Researcher: The target is a CoA-binding domain-containing protein from Chloroflexota, possibly just one domain of it: MDIMEASEREQLLRIYAETRTIAVVGASADESKAAHQVPRYLQSQGYRILPVNPRGGELFGEPAFSSLAEIDVPVDVVEVFRPAQEAPEIARQAIAIGAKVLWLQLGIISEEARRVAEAAGLVVVMNRCMGATHGLLDLGPGPRAPIDSR

The starting design is this minibinder: MEAIDREPGLTEAERRSMRARYERLKRLVDRALEASKREGDYREVIPILRLIAKVAEKRAKRVKNPVLSRIQYAYAKMVLQEAERLEAARLAQ

Predicted starting complex, target first:
């Protein structure tokens, strides 16, 4: 039995229900890394993945954006695979592009990032794997819109 | 923003998209301002406003529709003016 609190579960369910586009800061081309595997899984569940990686190239069928600021389509979730020390600046960038959620992946905790983002009205999730949580909640394919319907 | 509604060079889809972005960002800025007022500390909100303006300028450079580009630049200027208003208001207290 999952020990997740009912209010936390309800918040997480709302996040997935309202999410179509996820920007992944620290996305990796290395298939052995969580920063590749987790976004790949979420893409398989119908979410659009926008990789943010200053090295460029193409990941998940999208051009890799050099920064969050380069993304000019709506972003629902900013998912972070970067050290906690970078999280406050990433939170400020998530606010600046109008994201709804800041999601710091498993092992990443920053109270400063949470405070900054929540003060601007973002929902913050920390120290959770977005892919694993999707599976834990037994959600099945996400509330995906076809890419061209955006 | 009323300018979005009255610009003849925008399609209805462009108007709707810009209005939604503006309203979303306005709500985020207003909440950040409210939190800063309660704390009595504008240290966090002023850099955020400047970053919002920087993002709007980057988007304006990439937009092909010149009317939409002008609206985005005007938004960036408005946000920077808000940051300066907050600095001035703090100094007047």
């Amino acid at each position: 039995m999952d020990i997740m609190e009912a209010s936390e579960r309800e918040q997480l369910l709302r996040i997935y229900a309202e999410t179509r586009t996820i920007a992944v800061v620290g996305a990796s081309a290395d298939e052995s890394k969580a920063a590749h595997q987790v976004p790949r899984y979420l893409q398989s569940q119908g979410y659009r993945i926008l990789p943010v990686n200053p090295r460029g190239g193409e990941l998940f069928g999208e051009p890799a954006f050099s920064s969050l600021a380069e993304i000019d389509v709506p972003v629902d979730v900013v998912e972070v695979f970067r050290p906690a020390q970078e999280a406050p600046e990433i939170a400020r960038q998530a606010i600046a592009i109008g994201a709804k959620v800041l999601w710091l992946q498993l092992g990443i905790i920053s109270e400063e990032a949470r405070r900054v983002a929540e003060a601007a009205g973002l929902v913050v999730v920390m120290n959770r794997c977005m892919g694993a949580t999707h599976g834990l909640l037994d959600l099945g394919p996400g509330p995906r819109a076809p890419i061209d319907s955006r | 923003m009323e300018a979005i509604d009255r610009e003849p060079g925008l399609t209805e889809a462009e108007r709707r998209s810009m209005r939604a972005r503006y309203e979303r960002l306005k709500r985020l800025v207003d909440r950040a301002l409210e939190a800063s007022k309660r704390e009595g500390d504008y240290r966090e909100v002023i850099p955020i406003l400047r970053l919002i303006a920087k993002v709007a300028e980057k988007r304006a450079k990439r937009v092909k529709n010149p009317v939409l580009s002008r609206i985005q630049y005007a938004y960036a200027k408005m946000v920077l003016q808000e940051a300066e208003r907050l600095e001035a208001a703090r100094l007047a207290q």

How does it sit?

Modeller: Every structure and outcome here is computed, not measured. The binder's first helix lies along the target's loops at Gly98 and Gly121. Its second covers target Arg92, Ile95 and Ala96 with hydrophobic side chains, flanked by salt bridges to target Arg92 and Glu70.

Researcher: In the first trial, does binder Glu44 to Asp improve, impair or maintain binding?

Modeller: It likely maintains it. The shorter acid loses the salt bridge to target Arg92 and only grazes Val116, but also escapes the like charge of Glu112. Those effects may cancel.

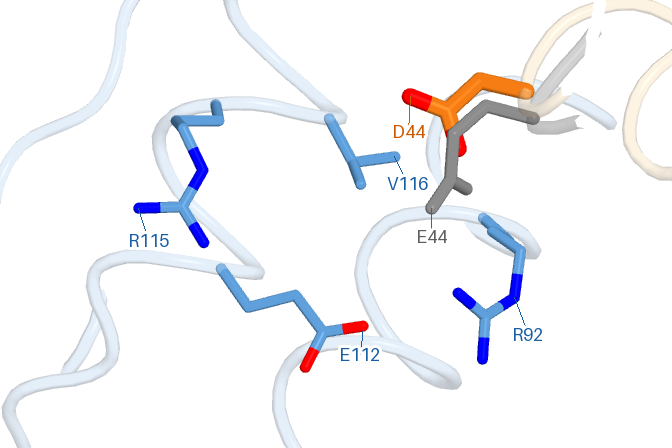
Glu44 to Asp near target Arg92, Glu112 and Val116, with the old side chain gray, the new orange and target residues blue. These views use one predicted model apiece and draw its polar contacts as dashes; the text goes by what most predictions agree on, which may be fewer bonds.

Researcher: Does binding get better or worse with Arg21 to Glu, Ile48 to Pro, Val55 to Tyr and Arg59 to Trp?

Modeller: Worse, most likely, with no reliable placement. Both arginines lose the groups that hydrogen-bond to target backbone around Asp72, and proline may distort the second helix. No single cause is isolated.

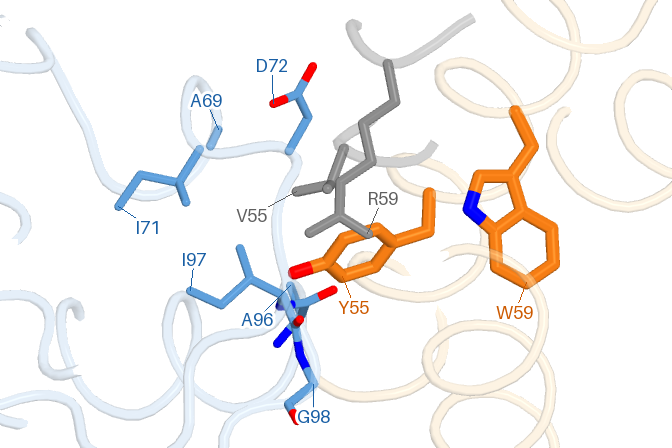
Val55 to Tyr and Arg59 to Trp, overlaid on the earlier pose, near target Ala69, Asp72 and Ile97.

Researcher: How would you classify Ile52 to Gly?

Modeller: Affinity-reducing, by prediction, and the pose becomes uncertain. Ile52 rests on target Ala96; glycine removes that hydrophobic cover and may loosen the helix.

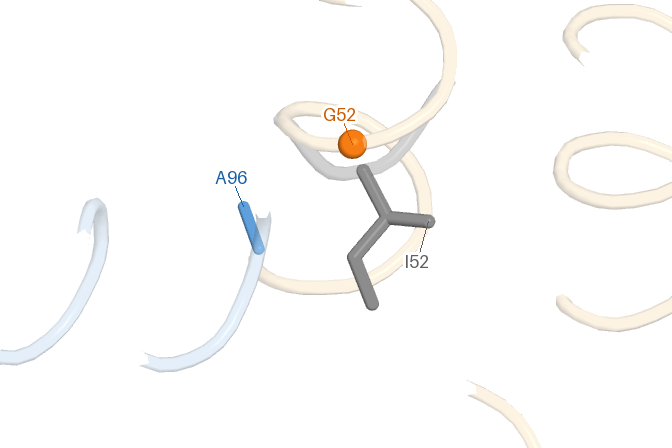
Ile52 to Gly beside target Ala96.

Researcher: Rank Leu91 to Ala against the best design so far.

Modeller: They look equivalent in prediction. Neither side chain, on the binder's third helix, keeps contact with the target. Binder Val55 loses its packing on target Ala69 at no apparent cost.

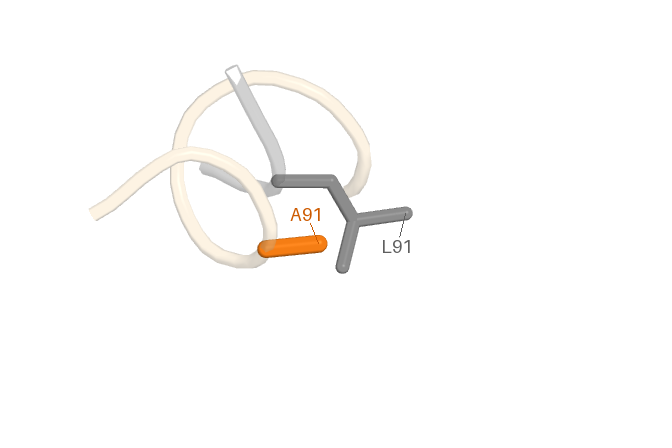
Leu91 to Ala, with no target residue close enough to draw.

Researcher: What's the verdict on Val55 to Ile?

Modeller: Unfavourable, with weaker predicted binding and no dependable pose. Valine fits against target Ala69, Ala96 and Ile97. Isoleucine adds a carbon to a side chain already branched near the backbone, a shape that may fit poorly.

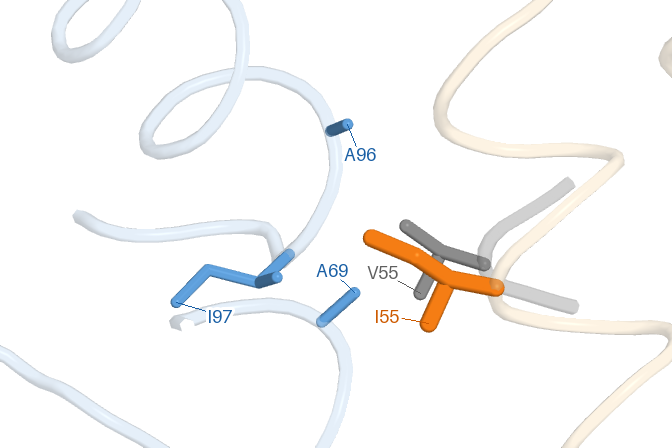
Val55 to Ile, overlaid on the earlier pose, near target Ala69, Ala96 and Ile97.

Researcher: Estimate the effect of Arg24 to Glu, Leu28 to Arg, Ala32 to Glu and Leu51 to Phe.

Modeller: They likely impair binding, and no clear pose emerges. Glutamate cannot donate Arg24's hydrogen bonds to the backbone of target Gly98 and Ala99. Charges also arrive where the binder packs on target Gly98 and Ala120, and a ring over Ala96. Any could contribute.

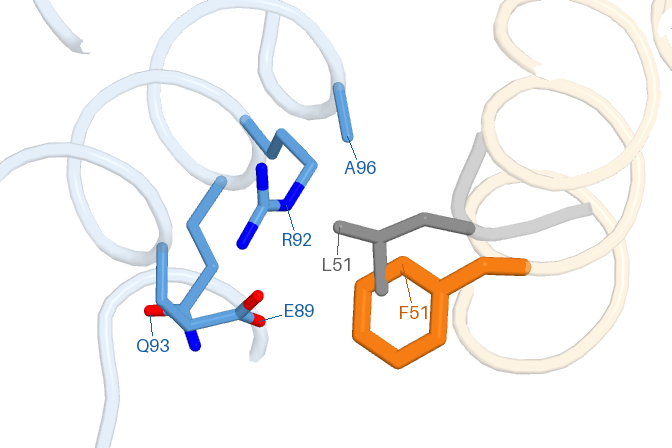
Leu51 to Phe, overlaid on the earlier pose, near target Arg92, Gln93 and Ala96.

Researcher: Is binding better or worse with Arg24 to Tyr, Leu25 to Asp, Ala35 to Arg and Lys58 to Tyr?

Modeller: Probably worse, and the binder finds no convincing position. Lys58's salt bridge to target Glu70 goes, as does Arg24. Aspartate may also be unwelcome where Leu25 brushes target Ile95 and Ala96.

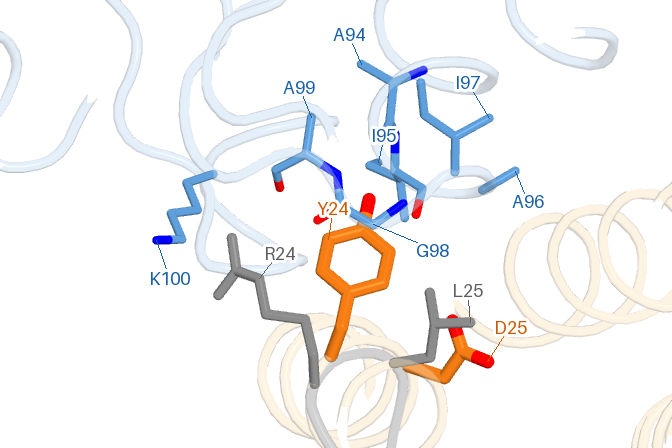
Arg24 to Tyr and Leu25 to Asp, overlaid on the earlier pose, near target Ile95 through Lys100.

Researcher: Classify Arg27 to Ser, Glu44 to Asp and Ile71 to Met together.

Modeller: Predicted to be affinity-enhancing, so this becomes the best design so far. Asp44 pairs with target Arg115 instead of Arg92, while binder Arg24 loses its bond to target Ala99. Binder positions 27 and 71 make no lasting contact. Asp44 alone looks neutral, so the contacts don't fully explain the gain.

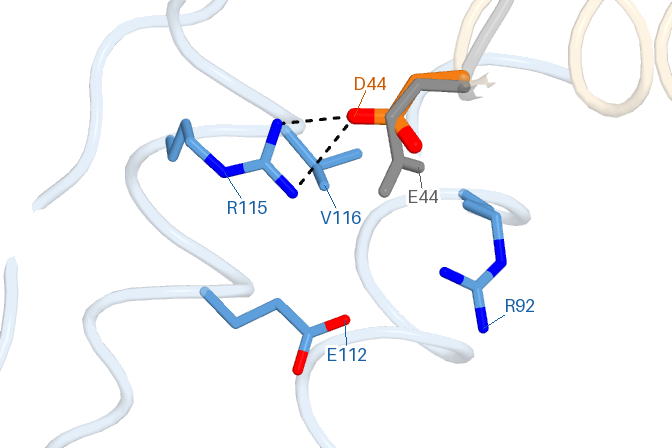
Glu44 to Asp near target Arg92, Glu112 and Arg115.

Researcher: Which binds more strongly, Val55 to Leu or the best design so far?

Modeller: The variant is predicted stronger and is carried forward. In this background valine touches only target Ile97, whereas leucine reaches Ala69 and Ala96. Binder Leu28 gains target Ile95, though binder Arg59 loses its bond to target Ile71. Branching farther from the backbone may let leucine fit where isoleucine seems not to.

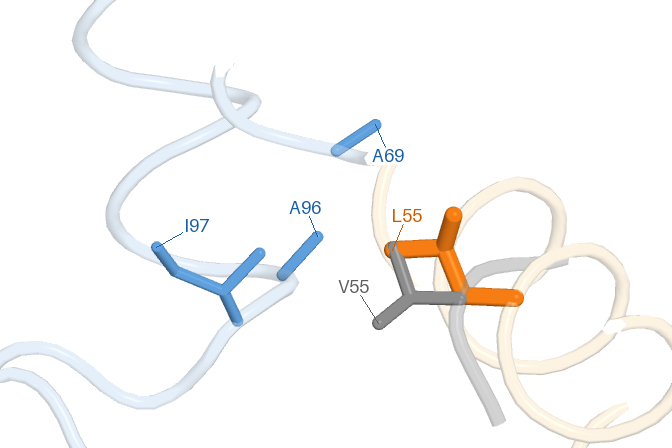
Val55 to Leu near target Ala69, Ala96 and Ile97.

Researcher: Your verdict on Arg24 to Lys, Leu28 to Ile, Leu51 to Asp and Leu55 to Gln?

Modeller: Very unfavourable: predicted binding is far weaker, with no trustworthy pose. Leu51 and Leu55 both cover target Ala96, and burying polar replacements there is probably costly, though the first-helix substitutions may matter too.

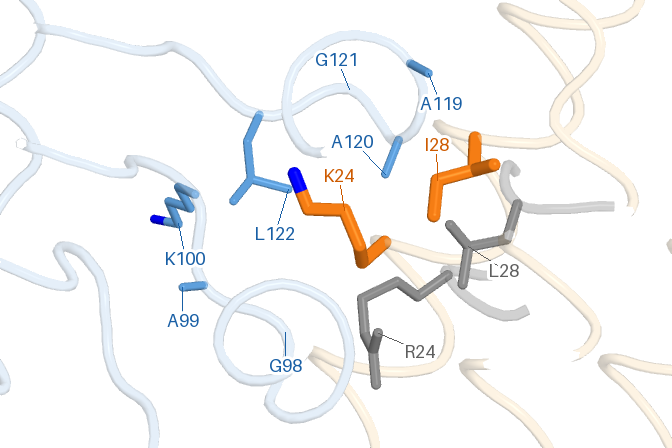
Arg24 to Lys and Leu28 to Ile near target Gly98, Lys100 and Ala120.

Researcher: Does Ile48 to Met improve, impair or maintain binding?

Modeller: It likely impairs it severely, leaving the placement unresolved. Ile48 packs against target Arg92 and Ile95. Methionine is hydrophobic too, but longer and more flexible, so shape seems to matter here.

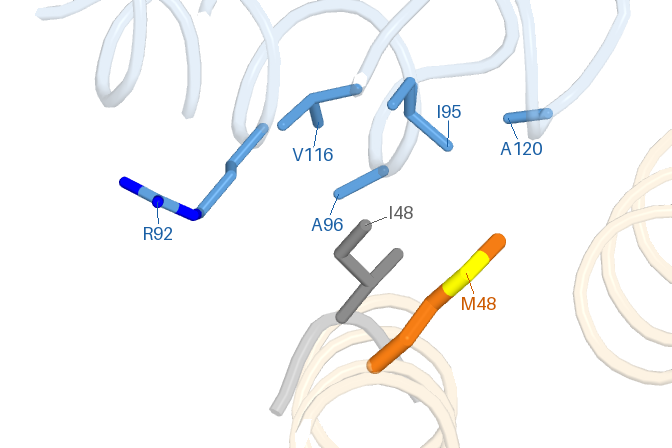
Ile48 to Met, overlaid on the earlier pose, near target Arg92 and Ile95.

Researcher: Better or worse with Ala13 to Ser, Arg24 to Leu, Leu51 to Met and Lys58 to Arg?

Modeller: Much worse, most likely, without a settled pose. Arginine could preserve the pairing with target Glu70, so losing Arg24 at target Gly98 or reshaping Leu51 over Gln93 and Ala96 seems likelier to matter. Neither is isolated.

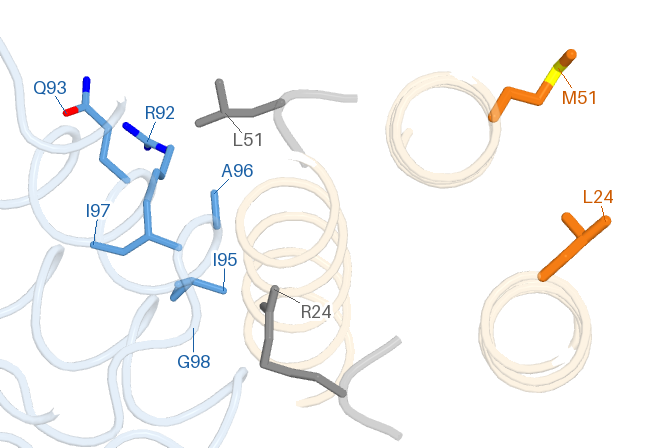
Leu51 to Met and Arg24 to Leu, overlaid on the earlier pose, near target Gln93, Ala96 and Gly98.

Researcher: How do you class Thr11 to Gln, Leu28 to Ile, Arg31 to His and Arg59 to Trp?

Modeller: Strongly affinity-reducing in prediction, with the binding position in doubt. Leu28 and Arg31 both lie on target Ala120, and Arg59 on target Asp72. Stiffer replacements may fit these spots badly.

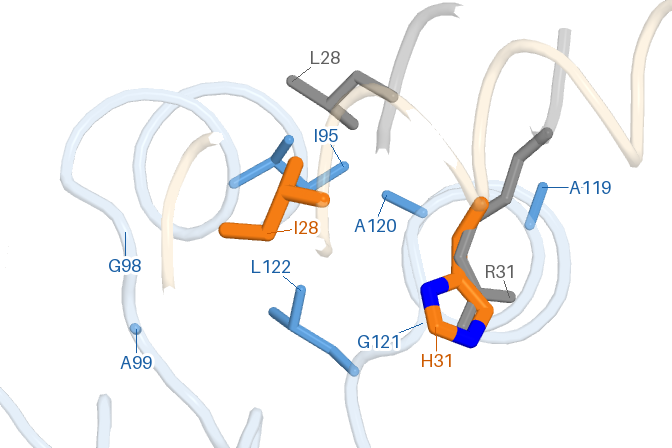
Arg31 to His and Leu28 to Ile near target Ile95, Ala120 and Gly121.

Researcher: Rank Ile48 to Tyr, Leu51 to Ile and Lys58 to Gly against the best design so far.

Modeller: The existing design is predicted to bind far more strongly; the variant has no credible pose. The substitutions reshape the packing across target Arg92 to Ala96 and remove Lys58's salt bridge to target Glu70, and either could hurt.

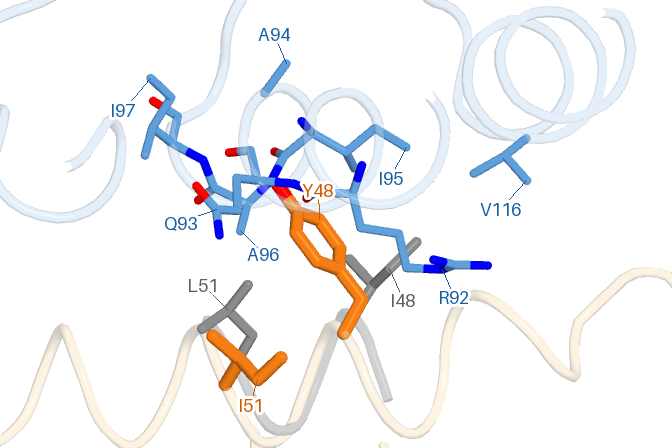
Ile48 to Tyr and Leu51 to Ile, overlaid on the earlier pose, near target Arg92, Ile95 and Ala96.

Researcher: What's the verdict on Glu2 to Asp, Ser17 to Glu, Arg31 to Asn and Leu55 to Val?

Modeller: Highly favourable: predicted binding improves greatly, making this the best design so far. Asn31 keeps the packing on target Ala120 and adds a hydrogen bond to its backbone. The pose shifts: Val55 meets target Ala69 and Ile97, Arg24 bonds to target Gly98, and Leu28 gains target Gly98 and Leu122, while Leu51 leaves target Ala96. Binder positions 2 and 17 hold no contact. Asn31 plausibly helps, but the credit belongs to the combination.

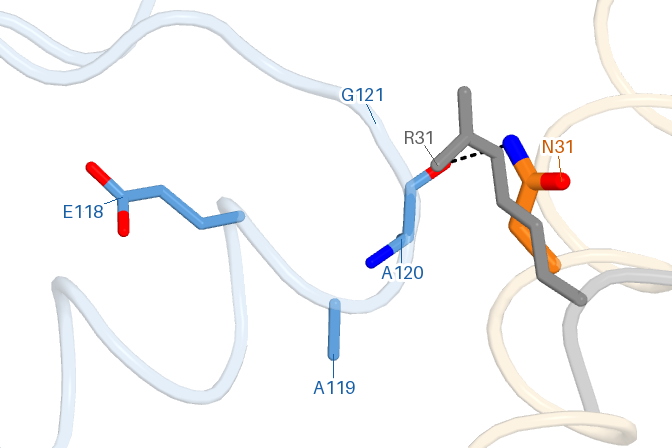
Arg31 to Asn near target Ala119, Ala120 and Gly121.

Researcher: Estimate what Pro47 to Met does to binding.

Modeller: It likely impairs it greatly. Methionine packs on target Arg92, which proline only skims, and binder Arg59 regains its bond to target Ile71, while binder Ala32 leaves target Ala120. The contacts don't explain so large a drop; proline may help shape the second helix.

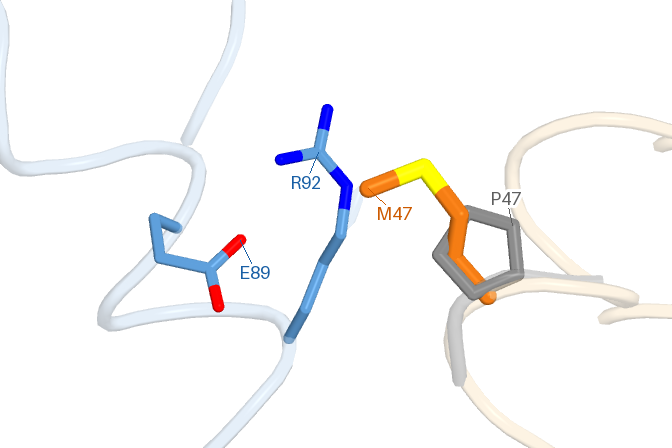
Pro47 to Met near target Glu89 and Arg92.

Researcher: Is binding better or worse with Arg24 to Trp, Leu25 to Tyr and Leu51 to Arg?

Modeller: Far worse, most likely, with no firm placement. Arg24's bonds to target Gly98 and Ala99 are given up, tyrosine may crowd target Ala96, and Arg51 brings a like charge toward target Arg92.

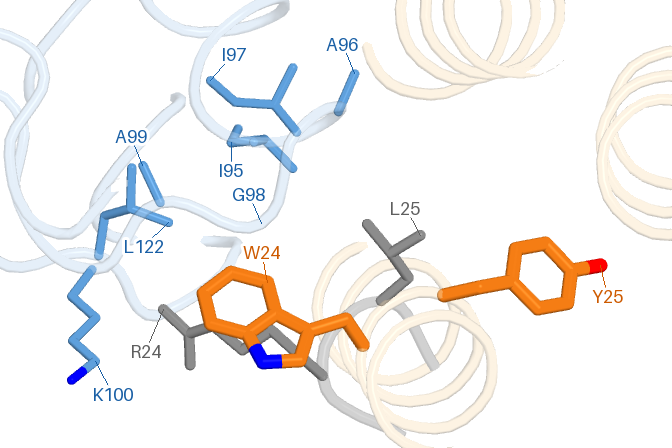
Arg24 to Trp and Leu25 to Tyr, overlaid on the earlier pose, near target Ala96, Gly98 and Ala99.

Researcher: Classify Leu28 to Arg, Asp44 to Glu and Leu51 to Asp.

Modeller: Predicted to be sharply affinity-reducing, with an indeterminate pose. Charges replace leucines that pack on target Ile95, Gly98 and Leu122, and on Arg92 and Gln93. That probably matters more than Glu44, since the two acids look equivalent in the starting design.

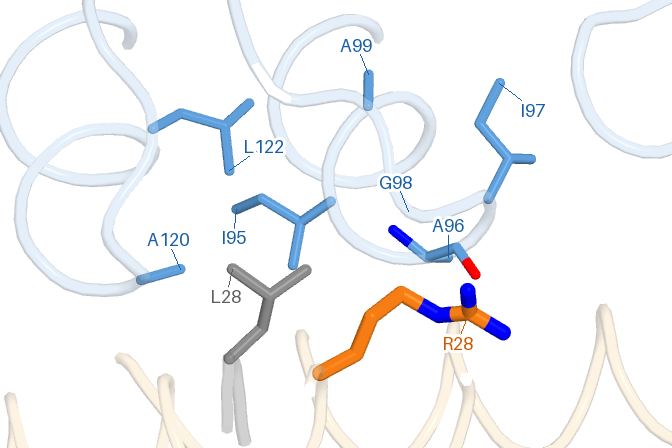
Leu28 to Arg near target Ile95, Gly98 and Leu122.

Researcher: Which design is best overall?

Modeller: The one carrying Glu2 to Asp, Ser17 to Glu, Arg27 to Ser, Arg31 to Asn, Glu44 to Asp and Ile71 to Met. It is predicted to bind far better than the start, with a confidently modelled interface: MDAIDREPGLTEAERREMRARYERLKSLVDNALEASKREGDYRDVIPILRLIAKVAEKRAKRVKNPVLSRMQYAYAKMVLQEAERLEAARLAQ

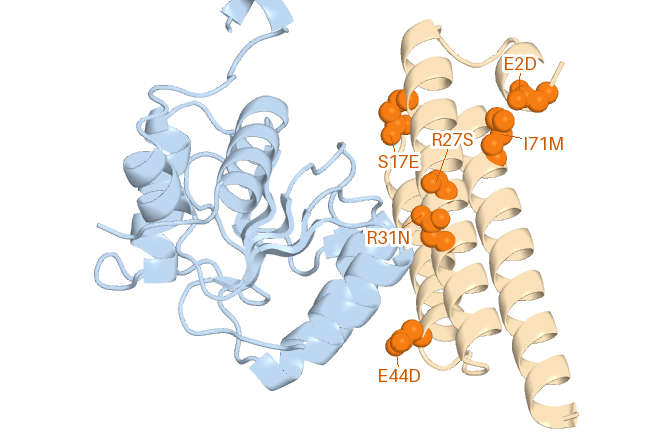
The final complex, with the target pale blue, the binder pale orange and side chains differing from the start as orange spheres.

Researcher: What does this target want from a binder?

Modeller: The predictions favor closely fitting aliphatic side chains over target Ile95, Ala96 and Ile97 and their neighbours: binder Leu25, Leu28, Ile48, Leu51, Ile52, and valine or leucine at 55. Around these, they favor hydrogen-bond donors to the target's backbone, Arg24 at Gly98 and Ala99 and Asn31 at Ala120. Complementary charges finish the edges, with binder Asp44 facing target Arg92, and Lys58 and Arg62 facing target Glu70.

They argue against methionine at binder 47 or 48, glycine at 52 and isoleucine at 55. Replacing Arg24, or putting charges or rings into the hydrophobic centre, also looks harmful, though that evidence comes only from combined substitutions.